Designing a helical minibinder for ribonuclease 3: changes at the interface, one mutant at a time

The target is ribonuclease 3 from Acholeplasmataceae, a member of an enzyme family that cuts double-stranded RNA. Everything said here about structure or binding is computed; none of it has been measured.

Target sequence: MKINELFKKIGIEPKNVDLYLQALTHSSYAHENKTNDYERLEFLGDAVIQIIISTYMFKNDDWDQGTLTKKRAQAVREEALFLFADKIDLASYMLLGNGEQDAKQSMIADAYEALYAAIYLDLGIEKCFEVFERITLPYLPLVENLKDYKTKLQELIQVERKSLFYKTYRTGGPSHRPIFKSEVLLEGEIILGSGTGHSTKEAEQNAAKEALSKVVEDDQND

The starting binder is a small helical protein of 86 residues.

Starting design: MNFEDMTEEEYEEFIEFFKNEENRELVKKIIDKLNPEEILKFFEFFIVLLAFAKKIGNEEDYELLEELAFYAIVKYVEKLEEEENQ

This is the structural model for those sequences.
């Protein structure tokens, strides 16, 4: 079975293969084949992987509660989970319905969380730590290269004790691929930047990205 | 504990208890005195609550429960390391 290649990659000997098949099953496939999908596992997996990463950071970094909370949030965001999943080619093992040609980034991130839930339920938390060290930890440093423009902009503007507001709205696109526009405003009045995306979050990040490029350029004119 | 067996009523009773800071501190003190196997059972219980809080979208409950789960797993690891050093 193709899934046995995944088990070798992540370094486990499964007791209940069906848990892992469920973790890799998108709702489109589950509906067509009357099986369980990863949705029920992803919430458990979110909790498991977040705590594992937090435990690692606690043991290996100087920390305070606020800093640790921010580092945990960055490491478990969708882009980070997708990065980790890509390193093991997780998408190639996913079960999609006939109407789904390719897994989206969000589906792959959700499946990665569900995979940890399956490991937890099947083999326990100690095995989850072992798998983490094998397939997640080596790539944790790359998370810092992922851009979180909203956070960076907020930190920069907060030095001046000013506020930001994101005005985000749908501008078009079909219901299954909407297009959003976001404008980030300084103190509700001055547009610092704008952006678009296929989600409100993506549009807001792109608006913040544009705003940051302008602010950084002004600082460098000295 | 099987995360699929918890009812909304059971969840609300547990979260009401943990919303009280004195109760959270008491639970942490209890965990401090437990052996690793007992701590792991508390961790498993908190993970089930976290999954439920995430499912219903209650971010405040989630953050509160995350603190408890984190405390438990950190203590679990610390006590395992103490046993290895003996």
């Amino acid at each position: 079975m193709k899934i046995n290649e995944l088990f070798k990659k992540i370094g486990i000997e499964p007791k209940n293969v069906d848990l892992y098949l469920q973790a890799l099953t998108h709702s489109s496939y589950a509906h067509e084949n009357k099986t369980n999908d990863y949705e029920r596992l992803e919430f458990l997996g979110d909790a498991v992987i977040q705590i594992i990463i937090s435990t690692y950071m606690f043991k290996n970094d100087d920390w305070d509660q606020g800093t640790l909370t921010k580092k945990r949030a960055q490491a478990v965001r969708e882009e980070a989970l997708f990065l980790f999943a890509d390193k093991i080619d997780l998408a190639s093992y996913m079960l999609l319905g006939n109407g789904e040609q390719d897994a989206k980034q969000s589906m792959i991130a959700d499946a990665y969380e569900a995979l940890y839930a399956a490991i937890y339920l099947d083999l326990g938390i100690e095995k989850c730590f072992e798998v983490f060290e094998r397939i997640t930890l080596p790539y944790l440093p790359l998370v810092e290269n992922l851009k979180d423009y909203k956070t960076k902009l907020q930190e920069l503007i907060q030095v001046e004790r000013k506020s930001l507001f994101y005005k985000t709205y749908r501008t078009g696109g079909p219901s299954h691929r909407p297009i959003f526009k976001s404008e980030v405003l300084l103190e509700g009045e001055i547009i610092l930047g704008s952006g678009t995306g296929h989600s409100t979050k993506e549009a807001e990040q792109n608006a913040a990205k544009e705003a940051l490029s302008k602010v950084v350029e002004d600082d460098q004119n000295d | 504990m099987n995360f699929e067996d918890m009812t909304e009523e059971e969840y609300e009773e547990f979260i009401e208890f943990f919303k009280n800071e004195e109760n959270r501190e008491l639970v942490k003190k209890i965990i401090d005195k437990l052996n690793p196997e007992e701590i792991l059972k508390f961790f498993e219980f908190f993970i089930v609550l976290l999954a439920f809080a995430k499912k219903i979208g209650n971010e405040e409950d989630y953050e509160l429960l995350e603190e408890l789960a984190f405390y438990a797993i950190v203590k679990y690891v610390e006590k395992l390391e103490e046993e290895e050093n003996q």

It sits on the target mainly through its helices 3 and 4, with an N-terminal loop at one edge. From helix 3, binder L40, F43, I47, L50 and A51 meet a largely greasy target surface that includes F43, L44, A47, I51 and I125, while binder K54 forms a salt bridge with target D46. From helix 4, binder F70, I73, V74 and V77 cover target residues from I51 to K59, and I73 also reaches I125 and F129. In the loop, binder F3 touches target L44 and L121, and E4 pairs with target R40. Each mutant below is compared with the running best, which at first is this design.

1. What happens when two greasy positions change together, L50V in helix 3 and I73Y in helix 4? The pair is expected to hurt. Before the changes, binder L50 rests on target A47, and I73 on target I51, I125 and F129. Afterwards the model gives no placement firm enough to read contacts from. Tyrosine is bulkier and more polar than isoleucine, which may suit this greasy patch poorly, but the two changes can't be separated. The start remains the running best.

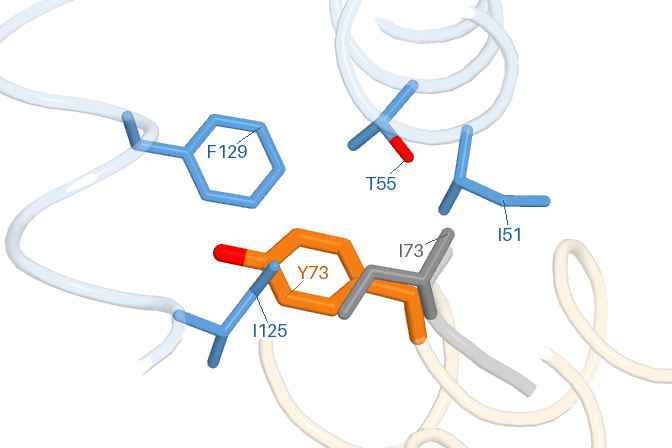
Close-up of I73Y, with the old side chain in gray, the new one in orange and target residues I51, T55, I125 and F129 in blue. Throughout, dashed lines are the polar contacts of just the one model drawn; the discussion ignores those that don't recur across predictions.

2. Near the end of helix 3, how does K54W fare? The modelled interface deteriorates. The lysine lies against target F43 and makes a salt bridge with target D46; the tryptophan mutant has no reliable pose. Tryptophan could stack on a phenylalanine, but it carries no positive charge to answer D46, and that is the likely cost. The lysine stays.

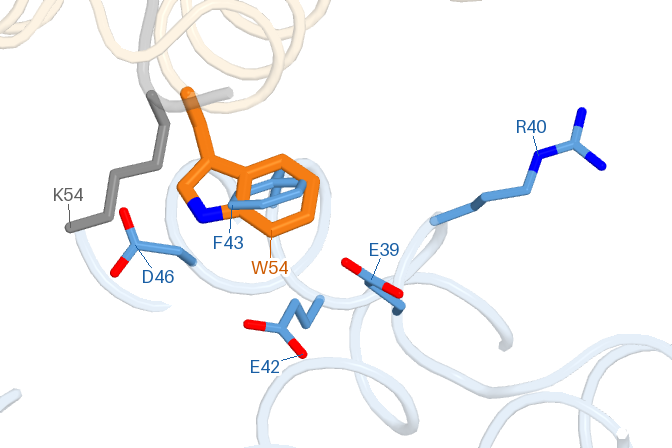
Close-up of K54W, laid onto the earlier design's pose, with target residues E39, R40, E42, F43 and D46.

3. In the N-terminal loop, what does E4L do, replacing an acid with a greasy side chain? It is expected to help, and the mutant becomes the running best. The salt bridge from binder E4 to target R40 is gone, though L4 still lies against R40 and its backbone hydrogen-bonds to it. The whole pose shifts: binder L40 gains target E126, E44 gains Y120 and I47 gains I51, while L50 loses A47, Y62 loses its hydrogen bond to D46 and A69 loses I51. The gain may come from this resettling rather than from L4 itself.

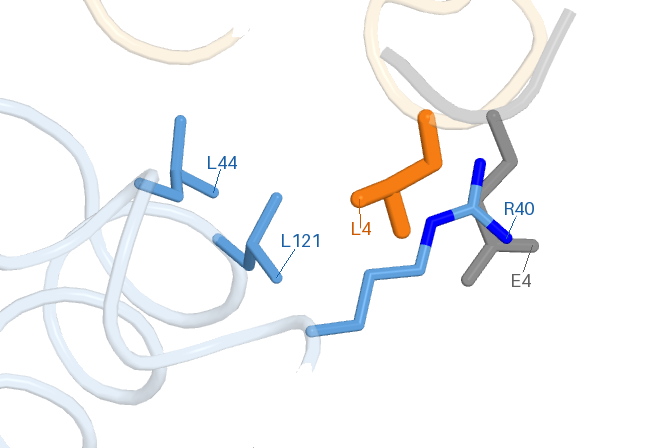
Close-up of E4L, with target residues R40, L44 and L121.

4. Now three changes at once: D5N in the loop, with I47N and K54Y in helix 3. What is the result? The modelled interface deteriorates badly, and no dependable pose remains. Binder D5 had no steady contact to lose. I47, however, is packed among target A47, V48, I51 and Y120, and K54 holds its salt bridge to D46. A polar asparagine in a greasy pocket and a lost positive charge would both be expected to cost binding, though the trio can't say how much each matters. All three changes are dropped.

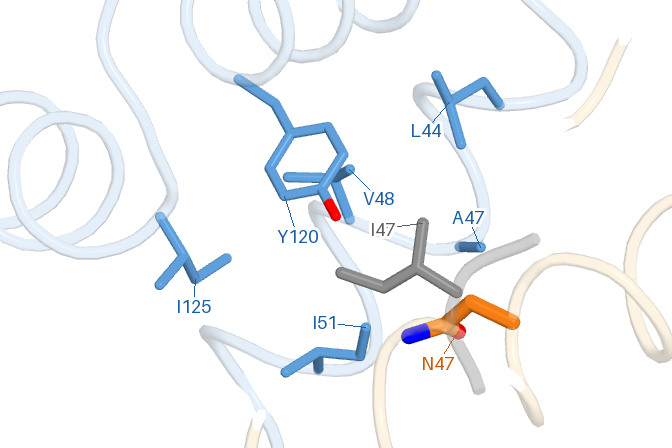
Close-up of I47N, with target residues L44, A47, V48, I51, Y120 and I125.

5. Does one extra carbon matter in helix 4, at V74I? Yes: the change is expected to hurt. Locally it looks favorable, since I74 keeps target F58 and adds T55. Elsewhere the contacts rearrange. Binder L40 loses E126, E44 loses Y120 and I47 loses V48, while L50, Y62 and A69 regain the A47, D46 and I51 contacts they had at the start. The larger side chain may fit only by disturbing the helix 3 side. Valine is kept.

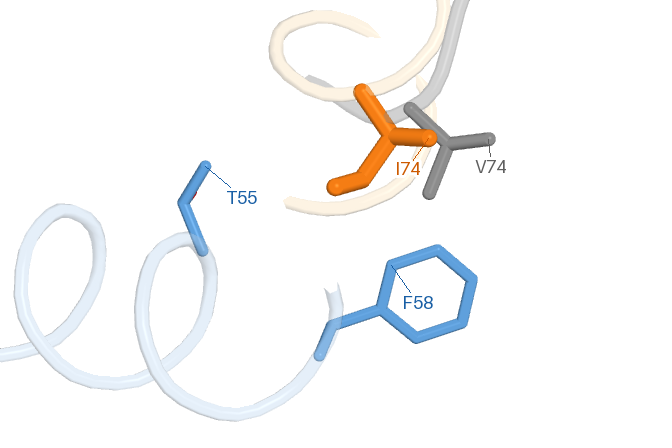
Close-up of V74I, with the old binder laid onto the new pose and target residues T55 and F58.

6. What if helix 4 takes E66T and A69E together, removing an acid at one position and adding one at another? The prediction hardly moves. In the running best, binder E66 makes a salt bridge with target R72. T66 makes only slight contact with R72 and Q65, but the new E69 forms its own salt bridge with R72 and lies against I51. One acid seems to stand in for the other, which would fit the level result, even though binder F3 loses target L44. With no gain, neither change is kept.

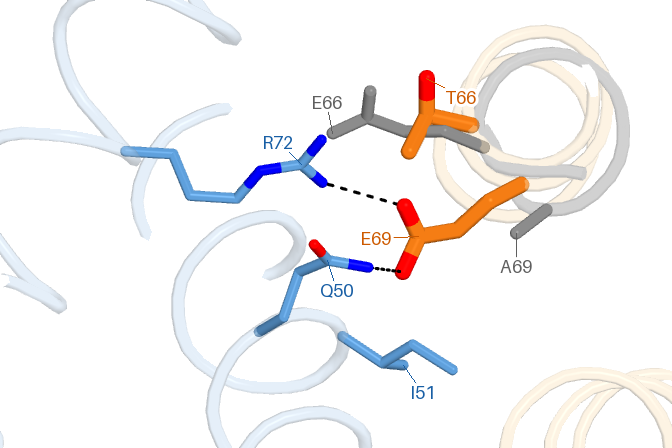
Close-up of E66T and A69E, with target residues Q50, I51 and R72.

7. And if the acid at 66 is merely shortened, as E66D, alongside M1D at the very start of the loop? The modelled interface improves, and both changes are carried forward. Binder D66 keeps the salt bridge with target R72 but gives up the packing against it; residue 1 has no steady contact before or after, and F3 loses L44. On contacts alone this looks like a small loss, so they don't explain the gain, and the pair leaves the credit undivided.

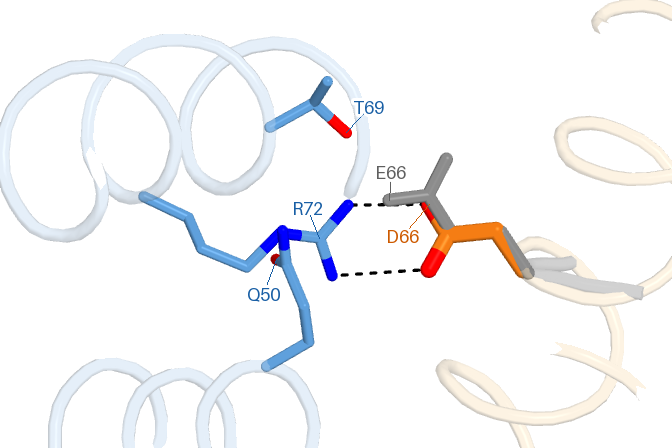
Close-up of E66D, with target residues Q50, T69 and R72.

8. Three more changes come together: N2D in the loop, and E67S and N85K in helix 4. How do they do? They are expected to help, and all three join the running best. Binder S67 now hydrogen-bonds to target Q65, where E67 made only slight contact. D2 comes just within reach of target R40, an opposite charge, and K85 touches nothing. The new hydrogen bond is the clearest candidate for the gain, but it isn't isolated.

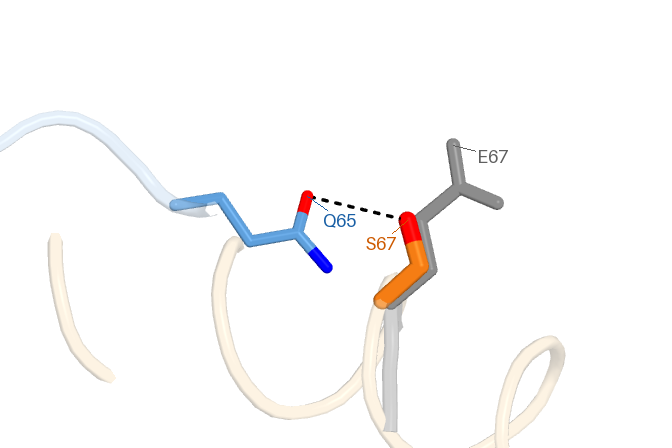
Close-up of E67S, with target residue Q65.

9. What of L4A in the loop with K55E in helix 3 and L80E in helix 4? The modelled interface deteriorates. That isn't obvious from the contacts: binder A4 still touches target L44, E55 keeps F43 and gains a salt bridge with R40, E80 comes near K59, and I47 gains L44. The visible loss is the hydrogen bond from S67 to Q65. Alanine's smaller surface at position 4 may also count, but the trio doesn't settle it. The running best stands.

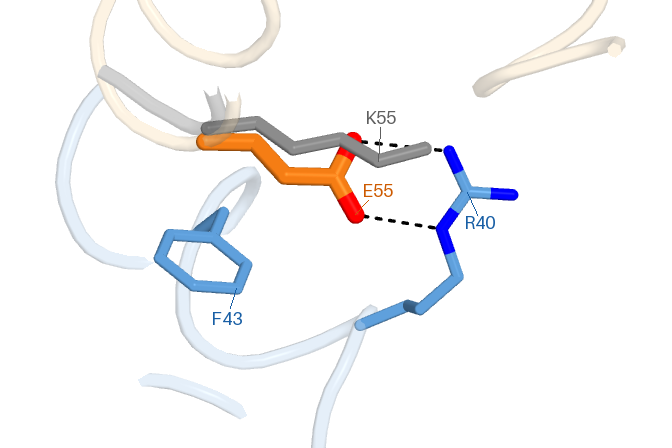
Close-up of K55E, with target residues R40 and F43.

10. Toward the end of helix 4, what does trimming a side chain with V77A do? It is expected to hurt, and by a wide margin. A77 still meets target F58 and K59, as V77 did, but with less greasy bulk, which probably leaves that contact thinner. Across the interface, binder E44 loses I125 and A51 loses F43. Valine stays.

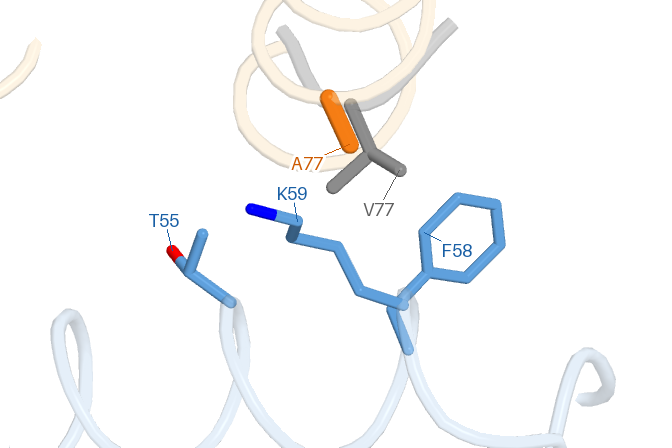
Close-up of V77A, with target residues T55, F58 and K59.

11. D66N alters little in size but removes a charge; does that matter? The modelled interface deteriorates sharply. Binder D66 has a salt bridge with target R72, while N66 only grazes R72 and I51. Losing the negative charge opposite an arginine is the simplest reading. Contacts from L4 to L44, E44 to I125 and S67 to Q65 vanish too. The aspartate is retained.

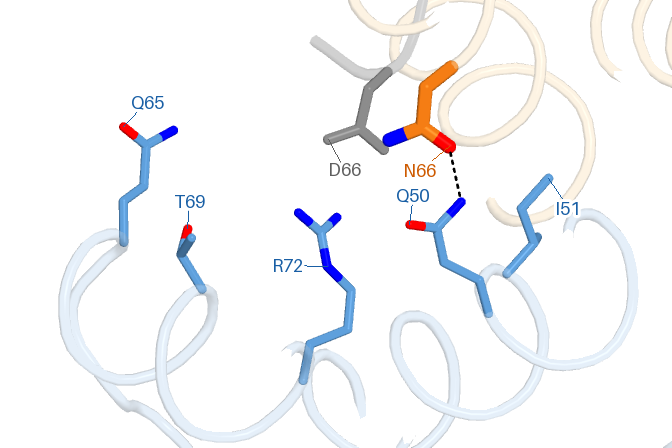
Close-up of D66N, with target residues Q50, I51, Q65, T69 and R72.

12. Binder E44, in helix 3, lies against target Y120 and I125. Would a greasy side chain, E44L, do better there? No: this mutant is expected to be far weaker, and its pose can't be trusted. Leucine would seem at home beside those two residues, so the contacts don't explain the fall. Glutamate stays in the running best.

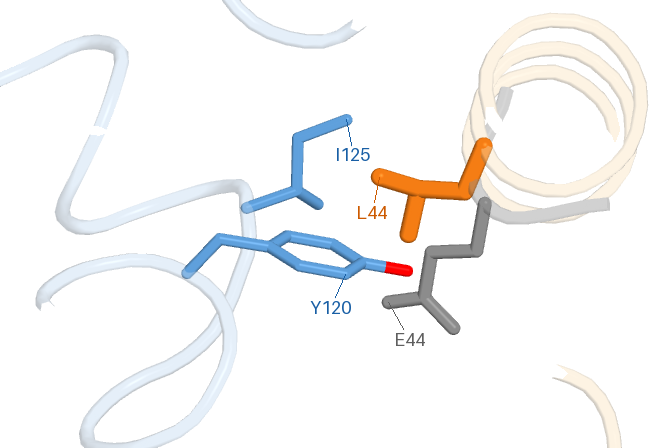
Close-up of E44L, laid onto the earlier design's pose, with target residues Y120 and I125.

13. Next, I47L in helix 3 is paired with I73Q in helix 4. How does the pair fare? The modelled interface deteriorates greatly, again without a reliable pose. Binder I47 fills a spot among target A47, V48, I51 and Y120; I73 now lies on S54 and T55. Swapping a greasy side chain for polar glutamine is a plausible cost, but the leucine can't be cleared or blamed. Both isoleucines remain.

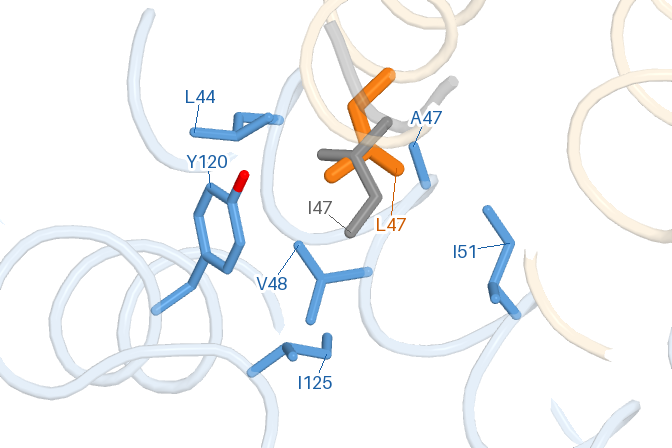
Close-up of I47L, with target residues L44, A47, V48, I51, Y120 and I125.

14. Can a large aromatic replace the acid at 66, as D66Y? It is expected to hurt severely, despite richer local contacts. Binder Y66 lies against target Q50, I51 and R72 and hydrogen-bonds to S54 and R72, but it has no negative charge for the arginine. The pose also shifts: L4 loses L44, L40 loses E126 and E44 loses Y120, while F3, F43 and L50 gain L44, Y120 and A47. More contacts here don't make up for the lost charge pairing and the shift. The aspartate stays.

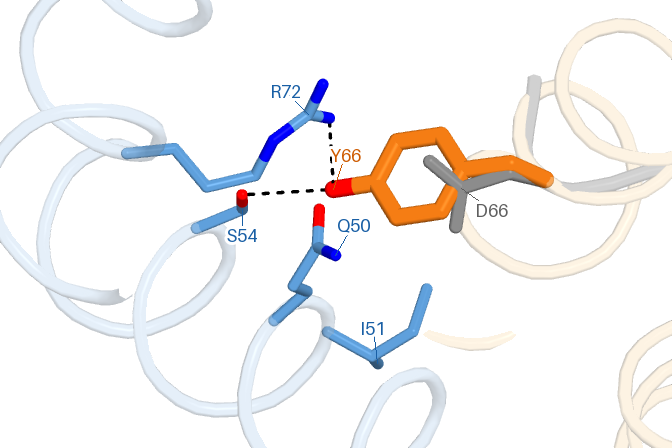
Close-up of D66Y, with the old binder laid onto the new pose and target residues Q50, I51, S54 and R72.

15. What do F43M and K55E do together in helix 3? The prediction is essentially unchanged. Binder M43 keeps target I51 but loses I125, E55 still lies against F43, and A51 loses F43. Methionine is also greasy, which may soften the loss of the aromatic ring. The running best is unaltered.

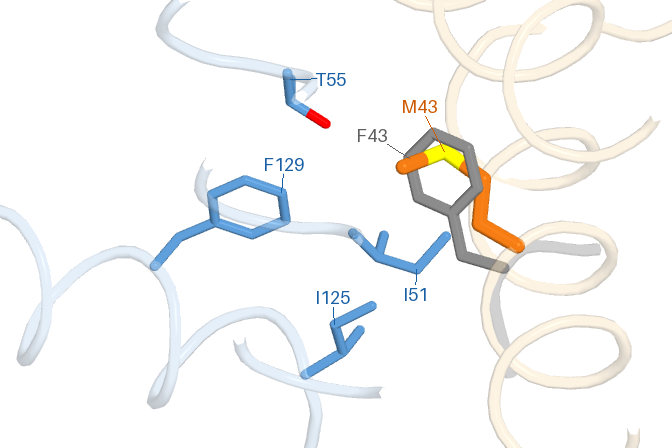
Close-up of F43M, with target residues I51, T55, I125 and F129.

16. Last in this series is L65V, in helix 4 at a position with no steady target contact. Does it matter? The modelled interface improves, and the change is kept. V65 doesn't touch the target either; the one recorded difference is that binder F43 gains target F129. An indirect effect through the binder's own packing is possible, but the contacts don't show it.

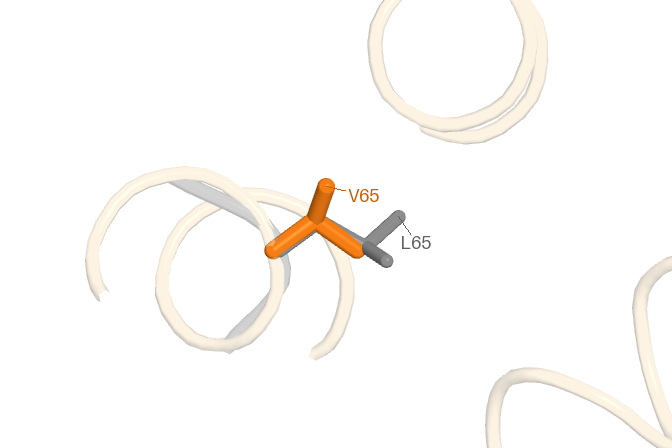
Close-up of L65V, where no target residue is close enough to be drawn.

The overall best is therefore this mutant, carrying M1D, N2D, E4L, L65V, E66D, E67S and N85K. It is predicted to be far better than the start, with a confidently modelled interface.

Final design: DDFLDMTEEEYEEFIEFFKNEENRELVKKIIDKLNPEEILKFFEFFIVLLAFAKKIGNEEDYELVDSLAFYAIVKYVEKLEEEEKQ

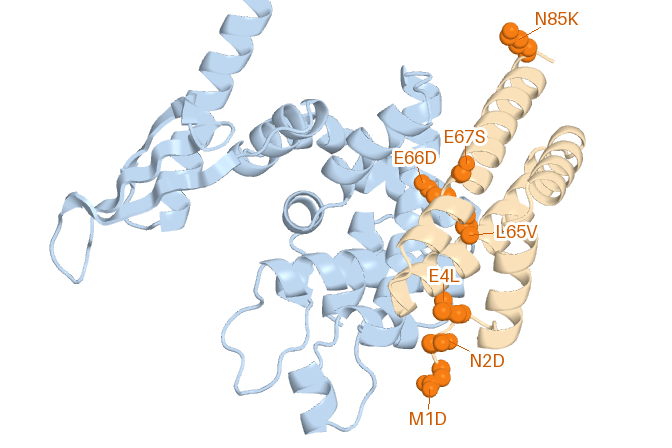
The whole final complex, with the target in pale blue, the binder in pale orange and the side chains that differ from the start as orange spheres.

What does this target want from a binder? The predictions favor a greasy core from helix 3, where L40, F43, I47 and L50 meet target A47, V48, I51, Y120, I125 and F129. I47 appears only in mixed mutants, but both fare far worse, so a polar side chain there is a poor bet. F43 may tolerate methionine. On helix 4, F70, I73, V74 and V77 cover target S54, T55, F58 and K59, and valine is favored over a larger side chain at 74 and over a smaller one at 77.

Charge needs matching at two points. Position 54 favors a lysine facing target D46, and position 66 favors an acid facing target R72; losing that acid looks costly unless another, as at 69, takes its place. A small polar residue at 67 can reach Q65, though its value isn't isolated. Position 44 favors glutamate over leucine, for reasons the contacts leave open. At position 4, leucine is favored over glutamate, even though it ends with no steady contact of its own. The broader caution is that added local contacts, as at 74 and 66, don't guarantee a better predicted interface if the rest of the pose pays for them.